Mutating a nanobody against a DUF1476 protein

The target is a DUF1476 domain-containing protein from Planctomycetota, possibly a single domain of it: MSESGFERREEGFEAKFQAEGDQKFRLEMRRDKLFAQWVSGQLELSGEDAEDYAKTVIRADLQEPGDQDVIAKVQADLAAKGIEISAAELQEELDLCAEDAAAENG

The starting binder is a nanobody, numbered sequentially along its chain, as is the target: QVQLVESGGGLVQAGDSLRLSCAASGLLSGFNILGWFRQAPGREREFVASIDGKDGSTYGTDSVKGRFAISRDNAKNTMYLQMNSLKPEDTAVYYCAALEILPDDGVDVYWGQGTQVTVSS

A model of the two together, with the target as the first chain:
């Protein structure tokens, strides 16, 4: 069980436990944004177009638990631009983004 | 700091309707994604529905498709979840959330405190 990402200010166990759950969700969203930034580089998107793309990645992740919908969505987007990256390679990049998201928070 | 406050939950019978409200202390139009999530006892919090903060497009999970509708009223700075044809499996604490995608850092996520919805057979 991870400690709260914020200074421990609460006195109750429930408050710390709730903060840790909120932190887990926030880290997942940050992972998705970092992943979307990397994909945007491949798709040559910038500015508002890259921000809009990040929304689509986050939205795909929200629809179902697990990473498969995000990977499939991104793979299709890249393929539409003639860029072939396997699901396994995309999963590896997503995992690196998760590590980066956690490191930026800590 | 943005605060979100849910209301409208309660105990109802299968087949009934409820409308949940989420009042915000900050402008709802300032967020990229607005949504409703729910958490049943012993389960992880799951996505229910979302509305795009800019264009108002709506999205919902398959389990509630056709029964629940998300909307917002910018004048009242409030988001709604209309829940129709409620089933016992819809029993959960419902949370509203607001997500802001940041230019350089990541995503800010704000949660409400939750409102209980209980559907009896």
């Amino acid at each position: 069980m991870s400690e709260s990402g914020f200074e421990r200010r609460e006195e109750g166990f429930e408050a710390k436990f709730q903060a840790e759950g909120d932190q887990k969700f926030r880290l997942e969203m940050r992972r998705d944004k970092l992943f979307a930034q990397w994909v945007s580089g491949q798709l040559e998107l910038s500015g508002e177009d890259a921000e809009d793309y990040a929304k689509t990645v986050i939205r795909a992740d929200l629809q179902e638990p697990g990473d498969q919908d995000v990977i499939a969505k991104v793979q299709a987007d890249l393929a539409a631009k003639g860029i072939e990256i396997s699901a396994a390679e995309l999963q590896e990049e997503l995992d690196l983004c998760a590590e980066d998201a956690a490191a930026e928070n800590g | 700091q943005v605060q979100l406050v849910e209301s409208g939950g309660g105990l109802v019978q299968a087949g009934d309707s409820l409308r949940l409200s989420c009042a915000a202390s900050g402008l709802l139009s300032g967020f990229n994604i607005l949504g409703w999530f729910r958490q049943a006892p012993g389960r992880e919090r799951e996505f229910v529905a979302s509305i795009d903060g800019k264009d108002g497009s709506t999205y919902g999970t398959d389990s509630v498709k056709g029964r629940f509708a998300i909307s917002r009223d910018n004048a009242k700075n409030t988001m709604y979840l209309q829940m129709n044809s409620l089933k016992p499996e819809d029993t959960a604490v419902y949370y509203c959330a607001a997500l802001e995608i940041l230019p350089d850092d990541g995503v800010d996520v704000y949660w409400g405190q939750g409102t209980q919805v209980t559907v009896s057979s």

All structures and binding effects described here are computed, not measured.

Round 1. Binder Tyr59 in CDR2 rests on target Arg59, and Leu99 in CDR3 on target Met29. What do Tyr59Ser and Leu99Tyr do together? Result: predicted affinity falls sharply. Ser59 hydrogen-bonds to target Arg59 and Gln63, and Tyr99 reaches target Phe25, Met29 and Leu62, but binder Arg45 loses its salt bridge to target Asp22. The larger ring at 99 may shift the binder, though neither mutation is isolated.

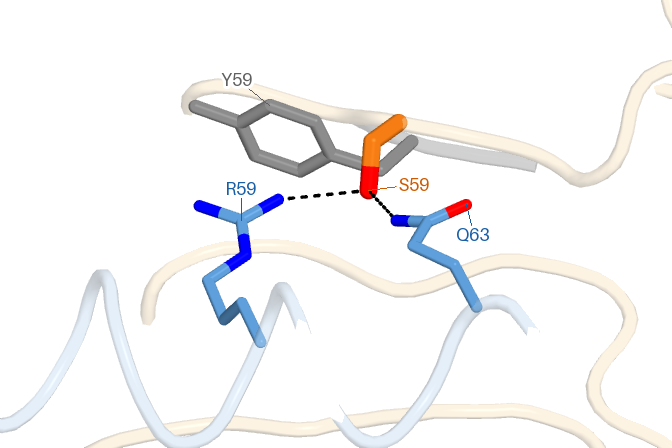
Tyr59Ser beside target Arg59 and Gln63, with the old side chain gray, the new one orange and target residues blue. Only one of the repeated predictions is pictured each time, with dashes for its possible hydrogen bonds; some don't hold up in repeat predictions, and the text doesn't count them.

Round 2. Binder Lys54 in CDR2 forms a salt bridge with target Glu48. How does Lys54Gly fare? Result: it comes out behind in the prediction. Glycine makes no lasting contact, and binder Ile33 and Ile101 slip off target Lys55 and Ala54, respectively. The cost in this parent may reflect that loosened packing as much as the missing charge.

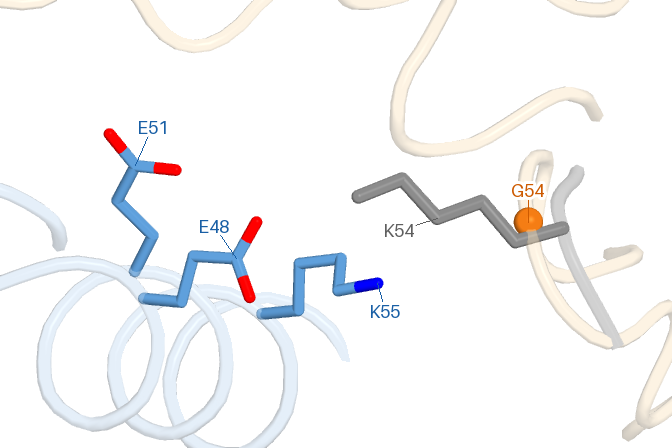
Lys54Gly with target Glu48, Glu51 and Lys55.

Round 3. In CDR1, binder Asn32 hydrogen-bonds to target Glu51. In CDR3, Ile101 lies against target Lys33, Ala54, Lys55 and Ile58, and Val107 against Met29 and Lys33. What follows from Asn32Thr, Ile101Pro and Val107Thr? Result: predicted affinity falls. Thr32 trades the hydrogen bond for contact with target Lys55, Pro101 gains Glu51 but leaves Lys33 and Ile58, and Thr107 only grazes the surface. Reduced nonpolar coverage is a plausible cause.

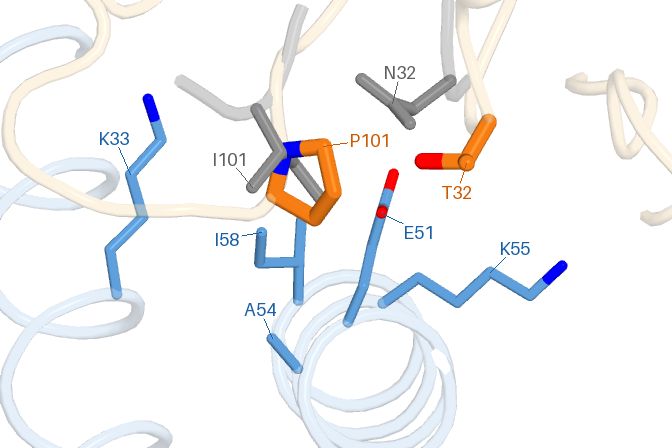
Ile101Pro and Asn32Thr with target Lys33, Glu51, Ala54, Lys55 and Ile58.

Round 4. Binder Ile33 in CDR1 sits against target Lys55 and Ile58. What happens when Ile33Glu brings an acid near that lysine? Result: the mutant comes out far behind in the prediction. Glu33 forms a salt bridge with target Arg59 but gives up both original contacts. Lysine has a long hydrocarbon stem, so this patch probably suits a nonpolar partner despite its charge.

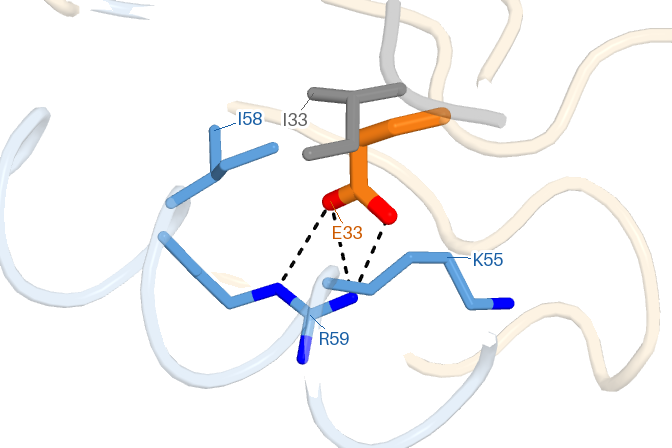
Ile33Glu with target Lys55, Ile58 and Arg59.

Round 5. The parent sequence is still the starting one, with binder Tyr59 resting on target Arg59. What does Tyr59Gln do? Result: predicted affinity rises, and the mutation is carried forward. Gln59 keeps that contact and hydrogen-bonds to the backbone and side chain of target Arg59 and to Gln63. Binder Ile33, Ser50 and Ser57 also engage the arginine. A flexible amide that both donates and accepts hydrogen bonds seems to let a network form here.

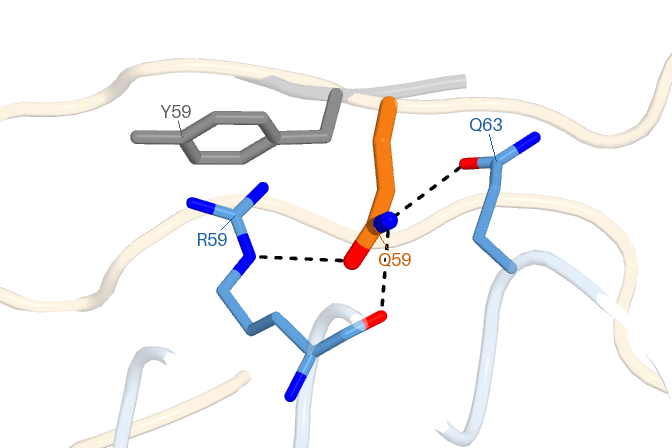
Tyr59Gln with target Arg59 and Gln63.

Round 6. In CDR2, binder Ser50 hydrogen-bonds to target Arg59, and Gln59 to both Arg59 and Gln63. How does the design respond to Ser50Gln with Gln59His? Result: predicted affinity drops steeply. Gln50 merely brushes the target, His59 leans on target Gln63 without hydrogen bonding, and the backbones of binder Ser57 and Gly60 lose their bonds too. The network apparently depends on side-chain length and shape as well as polarity.

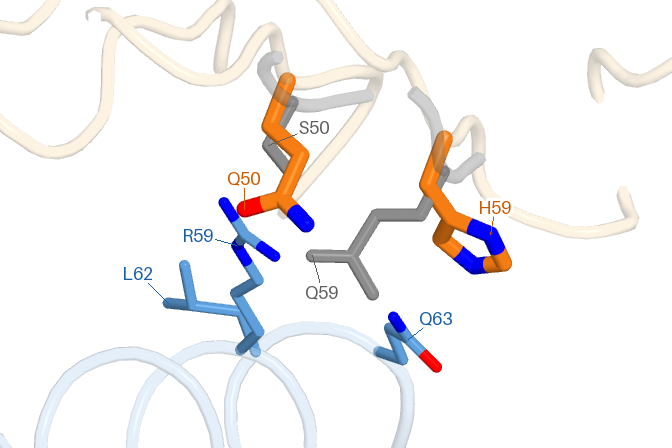
Gln59His and Ser50Gln with target Arg59, Leu62 and Gln63.

Round 7. Binder Ser50 and Ser57, both in CDR2, hydrogen-bond to target Arg59. Where do Ser50Val and Ser57Thr leave the design? Result: behind the parent sequence in the prediction. Val50 touches target Leu62 instead, Thr57 hardly meets the arginine, and binder Gln59 loses a hydrogen bond to it. The new nonpolar contact probably cannot repay those polar losses.

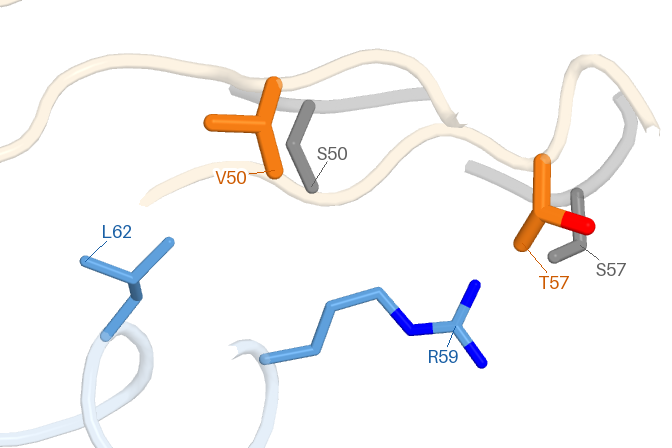
Ser50Val and Ser57Thr with target Arg59 and Leu62.

Round 8. Binder Ile101 spans target Lys33, Glu51, Ala54, Lys55 and Ile58. What is the effect of Ile101Val, which removes a single carbon? Result: predicted affinity falls. Val101 retains only target Lys33, and binder Asn32 loses its bond to Glu51. Valine is probably too short to bridge the neighbouring helices in this pose.

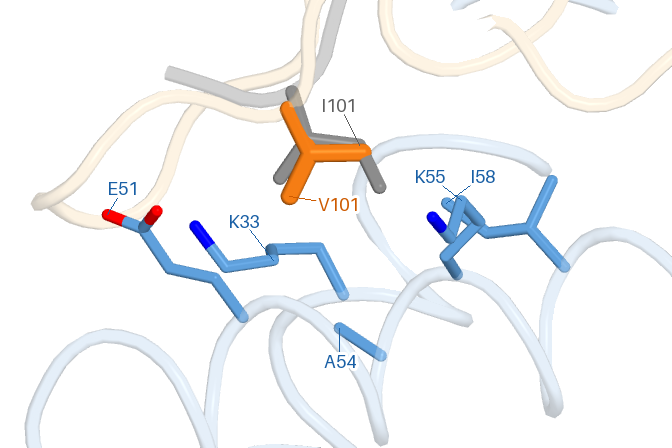
Ile101Val with target Lys33, Glu51, Ala54, Lys55 and Ile58.

Round 9. Binder Gly30 in CDR1 has no lasting target contact, while Gln59 bonds to target Arg59 and Gln63. What comes of Gly30Ser with Gln59Tyr? Result: the pair comes out behind in the prediction. Ser30 stays clear of the target. Tyr59 hydrogen-bonds to the arginine, but binder Ile33, Ser50 and Ser57 lose contacts with it. This mirrors round 5, making tyrosine the likelier cause.

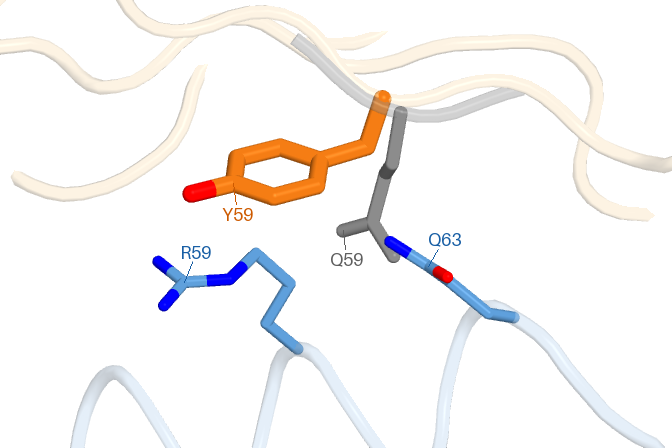
Gln59Tyr with target Arg59 and Gln63.

Round 10. Binder Phe31 in CDR1 makes no lasting contact, Leu99 touches target Met29, and the backbone of Leu102 in CDR3 bonds to target Lys33. How do Phe31Leu, Leu99Ile and Leu102Gly fare? Result: predicted affinity rises, and all three join the parent sequence. Leu31 remains off the target, Ile99 meets target Phe25, Gly102 keeps the backbone bond, and binder Val107 gains target Arg30. CDR3 may settle more comfortably, but no single mutation can be credited.

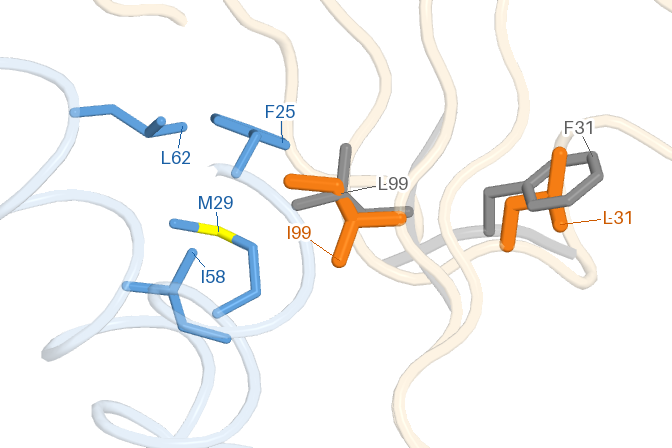
Leu99Ile and Phe31Leu with target Phe25, Met29, Ile58 and Leu62.

Round 11. Binder Pro103 in CDR3 only skims target Lys33. What does Pro103Gln do? Result: predicted affinity is essentially unchanged, and the mutation is not kept. Gln103 is just as peripheral. Binder Tyr95 gains a hydrogen bond to target Gln18 while Ile101 leaves target Glu51, changes that may offset each other.

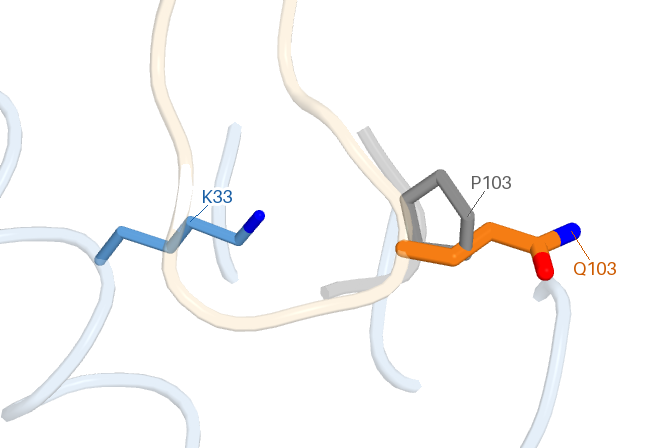
Pro103Gln beside target Lys33.

Round 12. Binder Asp52 in CDR2 forms salt bridges with target Lys55 and Arg59, and Ser57 hydrogen-bonds to that arginine. What happens with Asp52Tyr and Ser57Met? Result: predicted affinity declines. Tyr52 touches target Lys55 and bonds to the target's own Asp52, but the salt bridges vanish. Met57 scarcely reaches the arginine, and binder Ser50 and Gln59 lose bonds to it. Bulky neutral residues seem poorly matched to this basic patch.

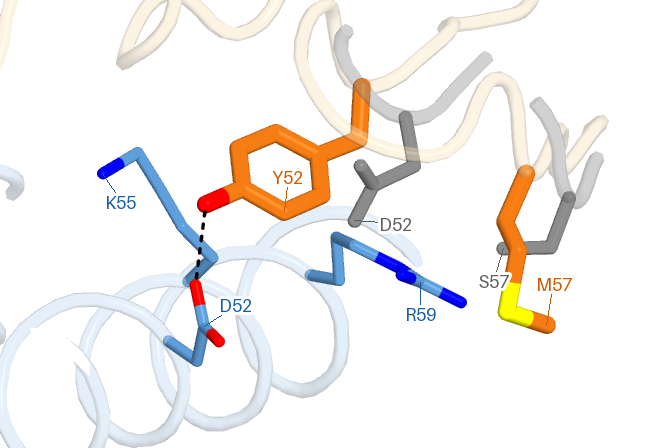
Binder mutations Asp52Tyr and Ser57Met with target Asp52, Lys55 and Arg59.

Round 13. Binder Ile33 covers target Lys55, Ile58 and Arg59, the Gly102 backbone bonds to target Lys33, and Val109 in CDR3 lies on target Phe25 and Arg26. How do Ile33Val, Gly102Leu and Val109Arg compare? Result: they come out far behind in the prediction. Val33 keeps only Arg59, Leu102 preserves the backbone bond, and Arg109 keeps only Phe25. In the binder's framework, Phe37 leaves target Phe25 and Arg45 leaves Asp22. Lost packing and a positive charge near target Arg26 may both contribute.

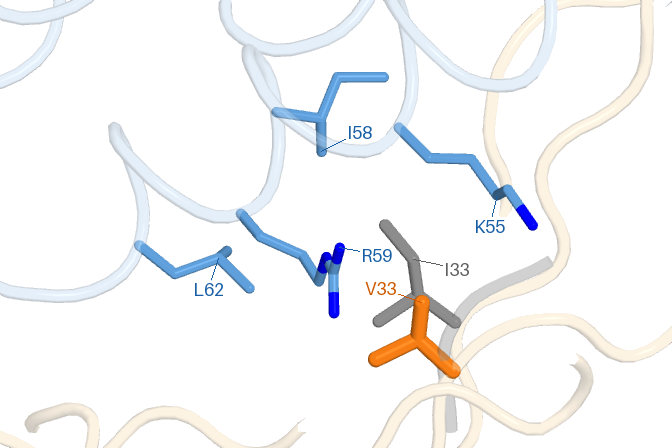
Ile33Val with target Lys55, Ile58, Arg59 and Leu62.

Round 14. Binder Lys54 now pairs with both Glu48 and Asp52 of the target. What does Lys54Gly do in this parent sequence? Result: it comes out about level in the prediction and is not kept. Gly54 only brushes target Lys55. Binder Leu31 gains target Glu51 and Ile99 gains Leu62, while Ile101 loses Glu51 and Ala54. Set beside round 2, this suggests that the worth of these salt bridges depends on the surrounding sequence.

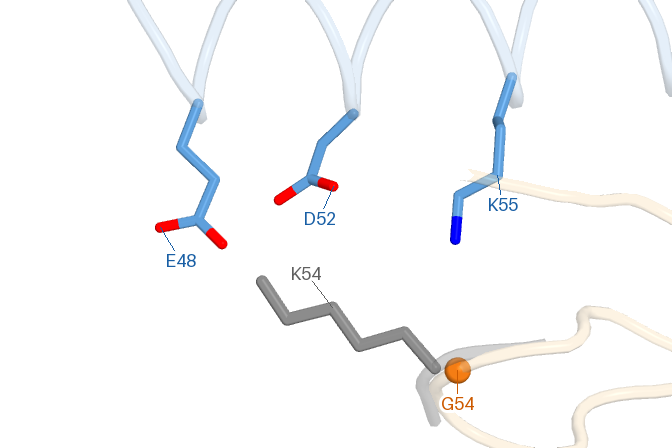
Lys54Gly with target Glu48, Asp52 and Lys55.

Round 15. In CDR2, binder Ile51 grazes target Arg59, Asp52 pairs with Lys55 and Arg59, and Ser57 bonds to Arg59. What follows from trimming them with Ile51Ala, Asp52Ala and Ser57Gly? Result: predicted affinity falls. Ala51 stays marginal, Ala52 touches the arginine without any charge pairing, and Gly57 keeps only the backbone bond. Losing the carboxylate and hydroxyl is a likely cause, though the effects cannot be separated.

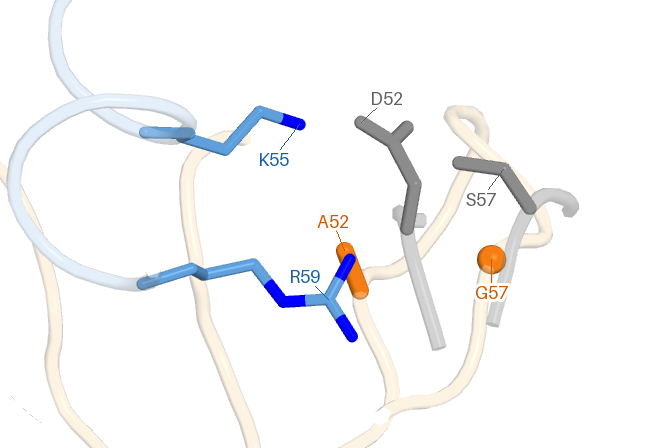
Asp52Ala and Ser57Gly with target Lys55 and Arg59.

Round 16. Binder Ile33 lies across target Lys55, Ile58 and Arg59, and Gly102 bonds to target Lys33 through its backbone. What about Ile33Asp with Gly102Trp? Result: predicted affinity falls a long way. Trp102 keeps the backbone bond. Asp33 swaps its packing for a salt bridge to target Arg59, and binder Ser50 and Ser57 lose bonds to that arginine. The echo of round 4 points toward the acid, though tryptophan may add to the cost.

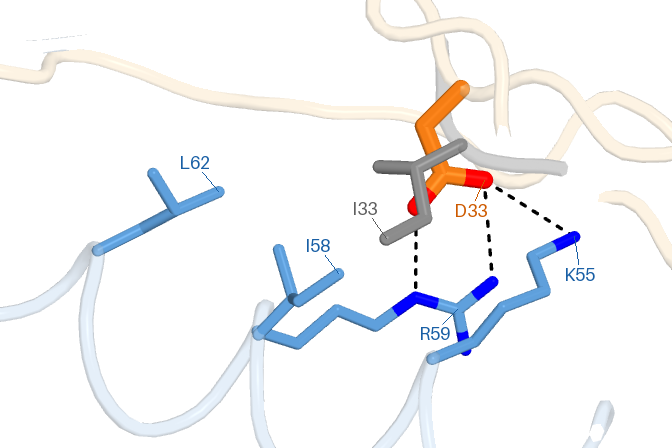
Ile33Asp with target Lys55, Ile58, Arg59 and Leu62.

Round 17. In CDR3, binder Glu100 has no lasting target contact, and Pro103 skims target Lys33. What do Glu100Asp and Pro103Gln do together? Result: the pair comes out ahead in the prediction and is carried forward. Neither new residue gains a contact. The backbone bond to target Lys33 moves from binder Gly102 to Ile101, whose side chain leaves Lys33 and Glu51. Since Pro103Gln alone was neutral, Asp100 or the combination may reshape the loop, but the contacts do not explain the gain.

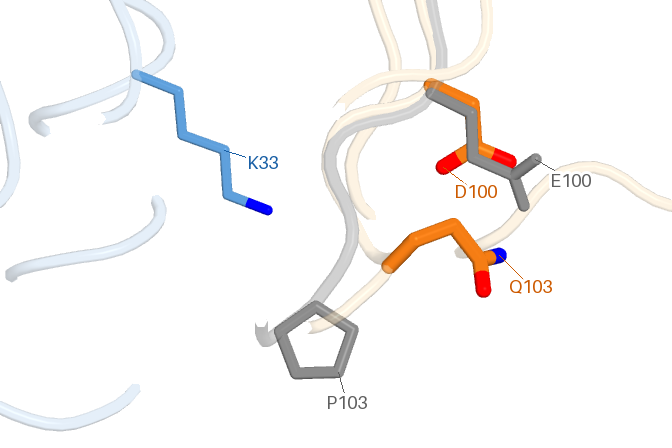
Pro103Gln and Glu100Asp near target Lys33, with the old binder laid onto the new pose.

Round 18. The backbones of binder Ile101 and Gly106 in CDR3 bond to target Lys33, Ile101 also touches Lys55, and Val107 covers Met29, Arg30 and Lys33. How do Ile101Trp, Gly106Gln and Val107Glu fare? Result: a large drop in predicted affinity. Trp101 touches more of the target and Glu107 pairs with target Arg26, but Gln106 only grazes Arg30. The backbone bonds and the valine's contacts are gone, which probably outweighs the additions.

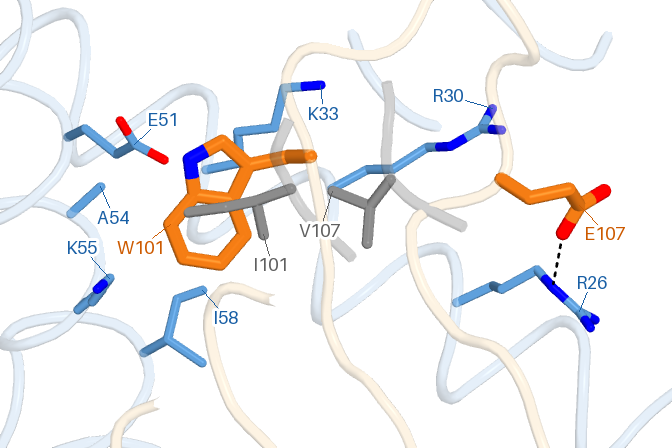
Ile101Trp and Val107Glu with target Arg26, Arg30, Lys33, Glu51, Ala54, Lys55 and Ile58.

Round 19. Binder Asp52 pairs with target Lys55, and Gln59 bonds to target Arg59 and Gln63. What is the effect of Asp52Gln with Gln59Leu? Result: the design comes out behind in the prediction. Both new side chains rest on the arginine, and Leu59 also on Gln63, but neither makes a polar bond. Binder Ile33, Ser50 and Ser57 lose contacts with the arginine too, suggesting that packing alone cannot sustain this network.

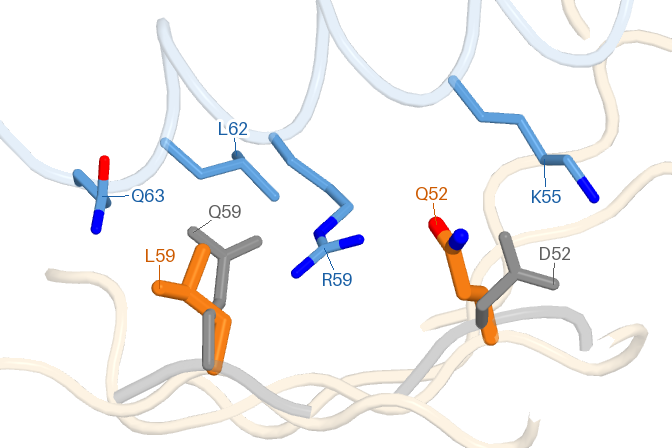
Gln59Leu and Asp52Gln with target Lys55, Arg59, Leu62 and Gln63.

The best design overall comes from round 17 and carries Phe31Leu, Tyr59Gln, Leu99Ile, Glu100Asp, Leu102Gly and Pro103Gln. It comes out far ahead of the starting nanobody in the prediction, with a confidently modelled interface.

Its sequence is: QVQLVESGGGLVQAGDSLRLSCAASGLLSGLNILGWFRQAPGREREFVASIDGKDGSTQGTDSVKGRFAISRDNAKNTMYLQMNSLKPEDTAVYYCAAIDIGQDDGVDVYWGQGTQVTVSS

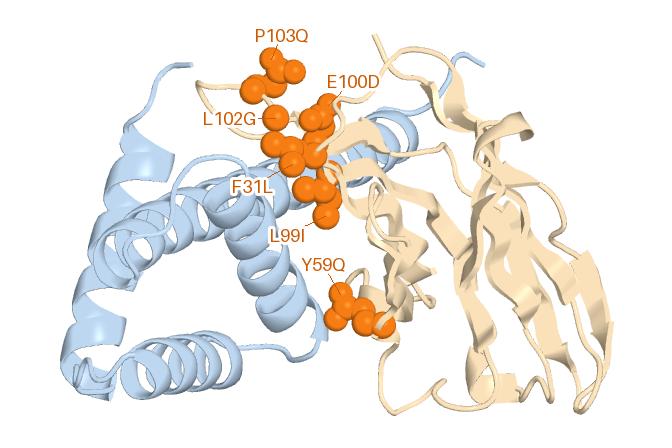
The whole final complex, with the target pale blue, the binder pale orange and side chains that differ from the start as orange spheres.

What does this target want from a binder? Around target Arg59 and Gln63, the predictions favor glutamine at binder position 59, supported by small hydroxyl side chains at Ser50 and Ser57. They also favor an acid at binder 52 facing target Lys55, and isoleucine at 33 across target Lys55, Ile58 and Arg59. The evidence is most direct for positions 59 and 33, which were mutated alone.

Along target Phe25, Arg26, Met29 and Arg30, the favored surface is nonpolar, supplied by binder Ile99, Val107 and Val109. Framework Phe37, Phe47 and Trp111 cover target Phe25 and Leu62, and Arg45 pairs with target Asp22. Target Lys33 takes backbone hydrogen bonds from binder Ile101 and Gly106. Binder Lys54 matters in some sequences and little in others.

The predictions argue against an acid at binder 33, a shorter side chain at 101 and, less certainly, bulky replacements around target Arg59 or charges at binder 107 and 109. They consistently disfavor designs that gain a salt bridge at the expense of established nonpolar packing.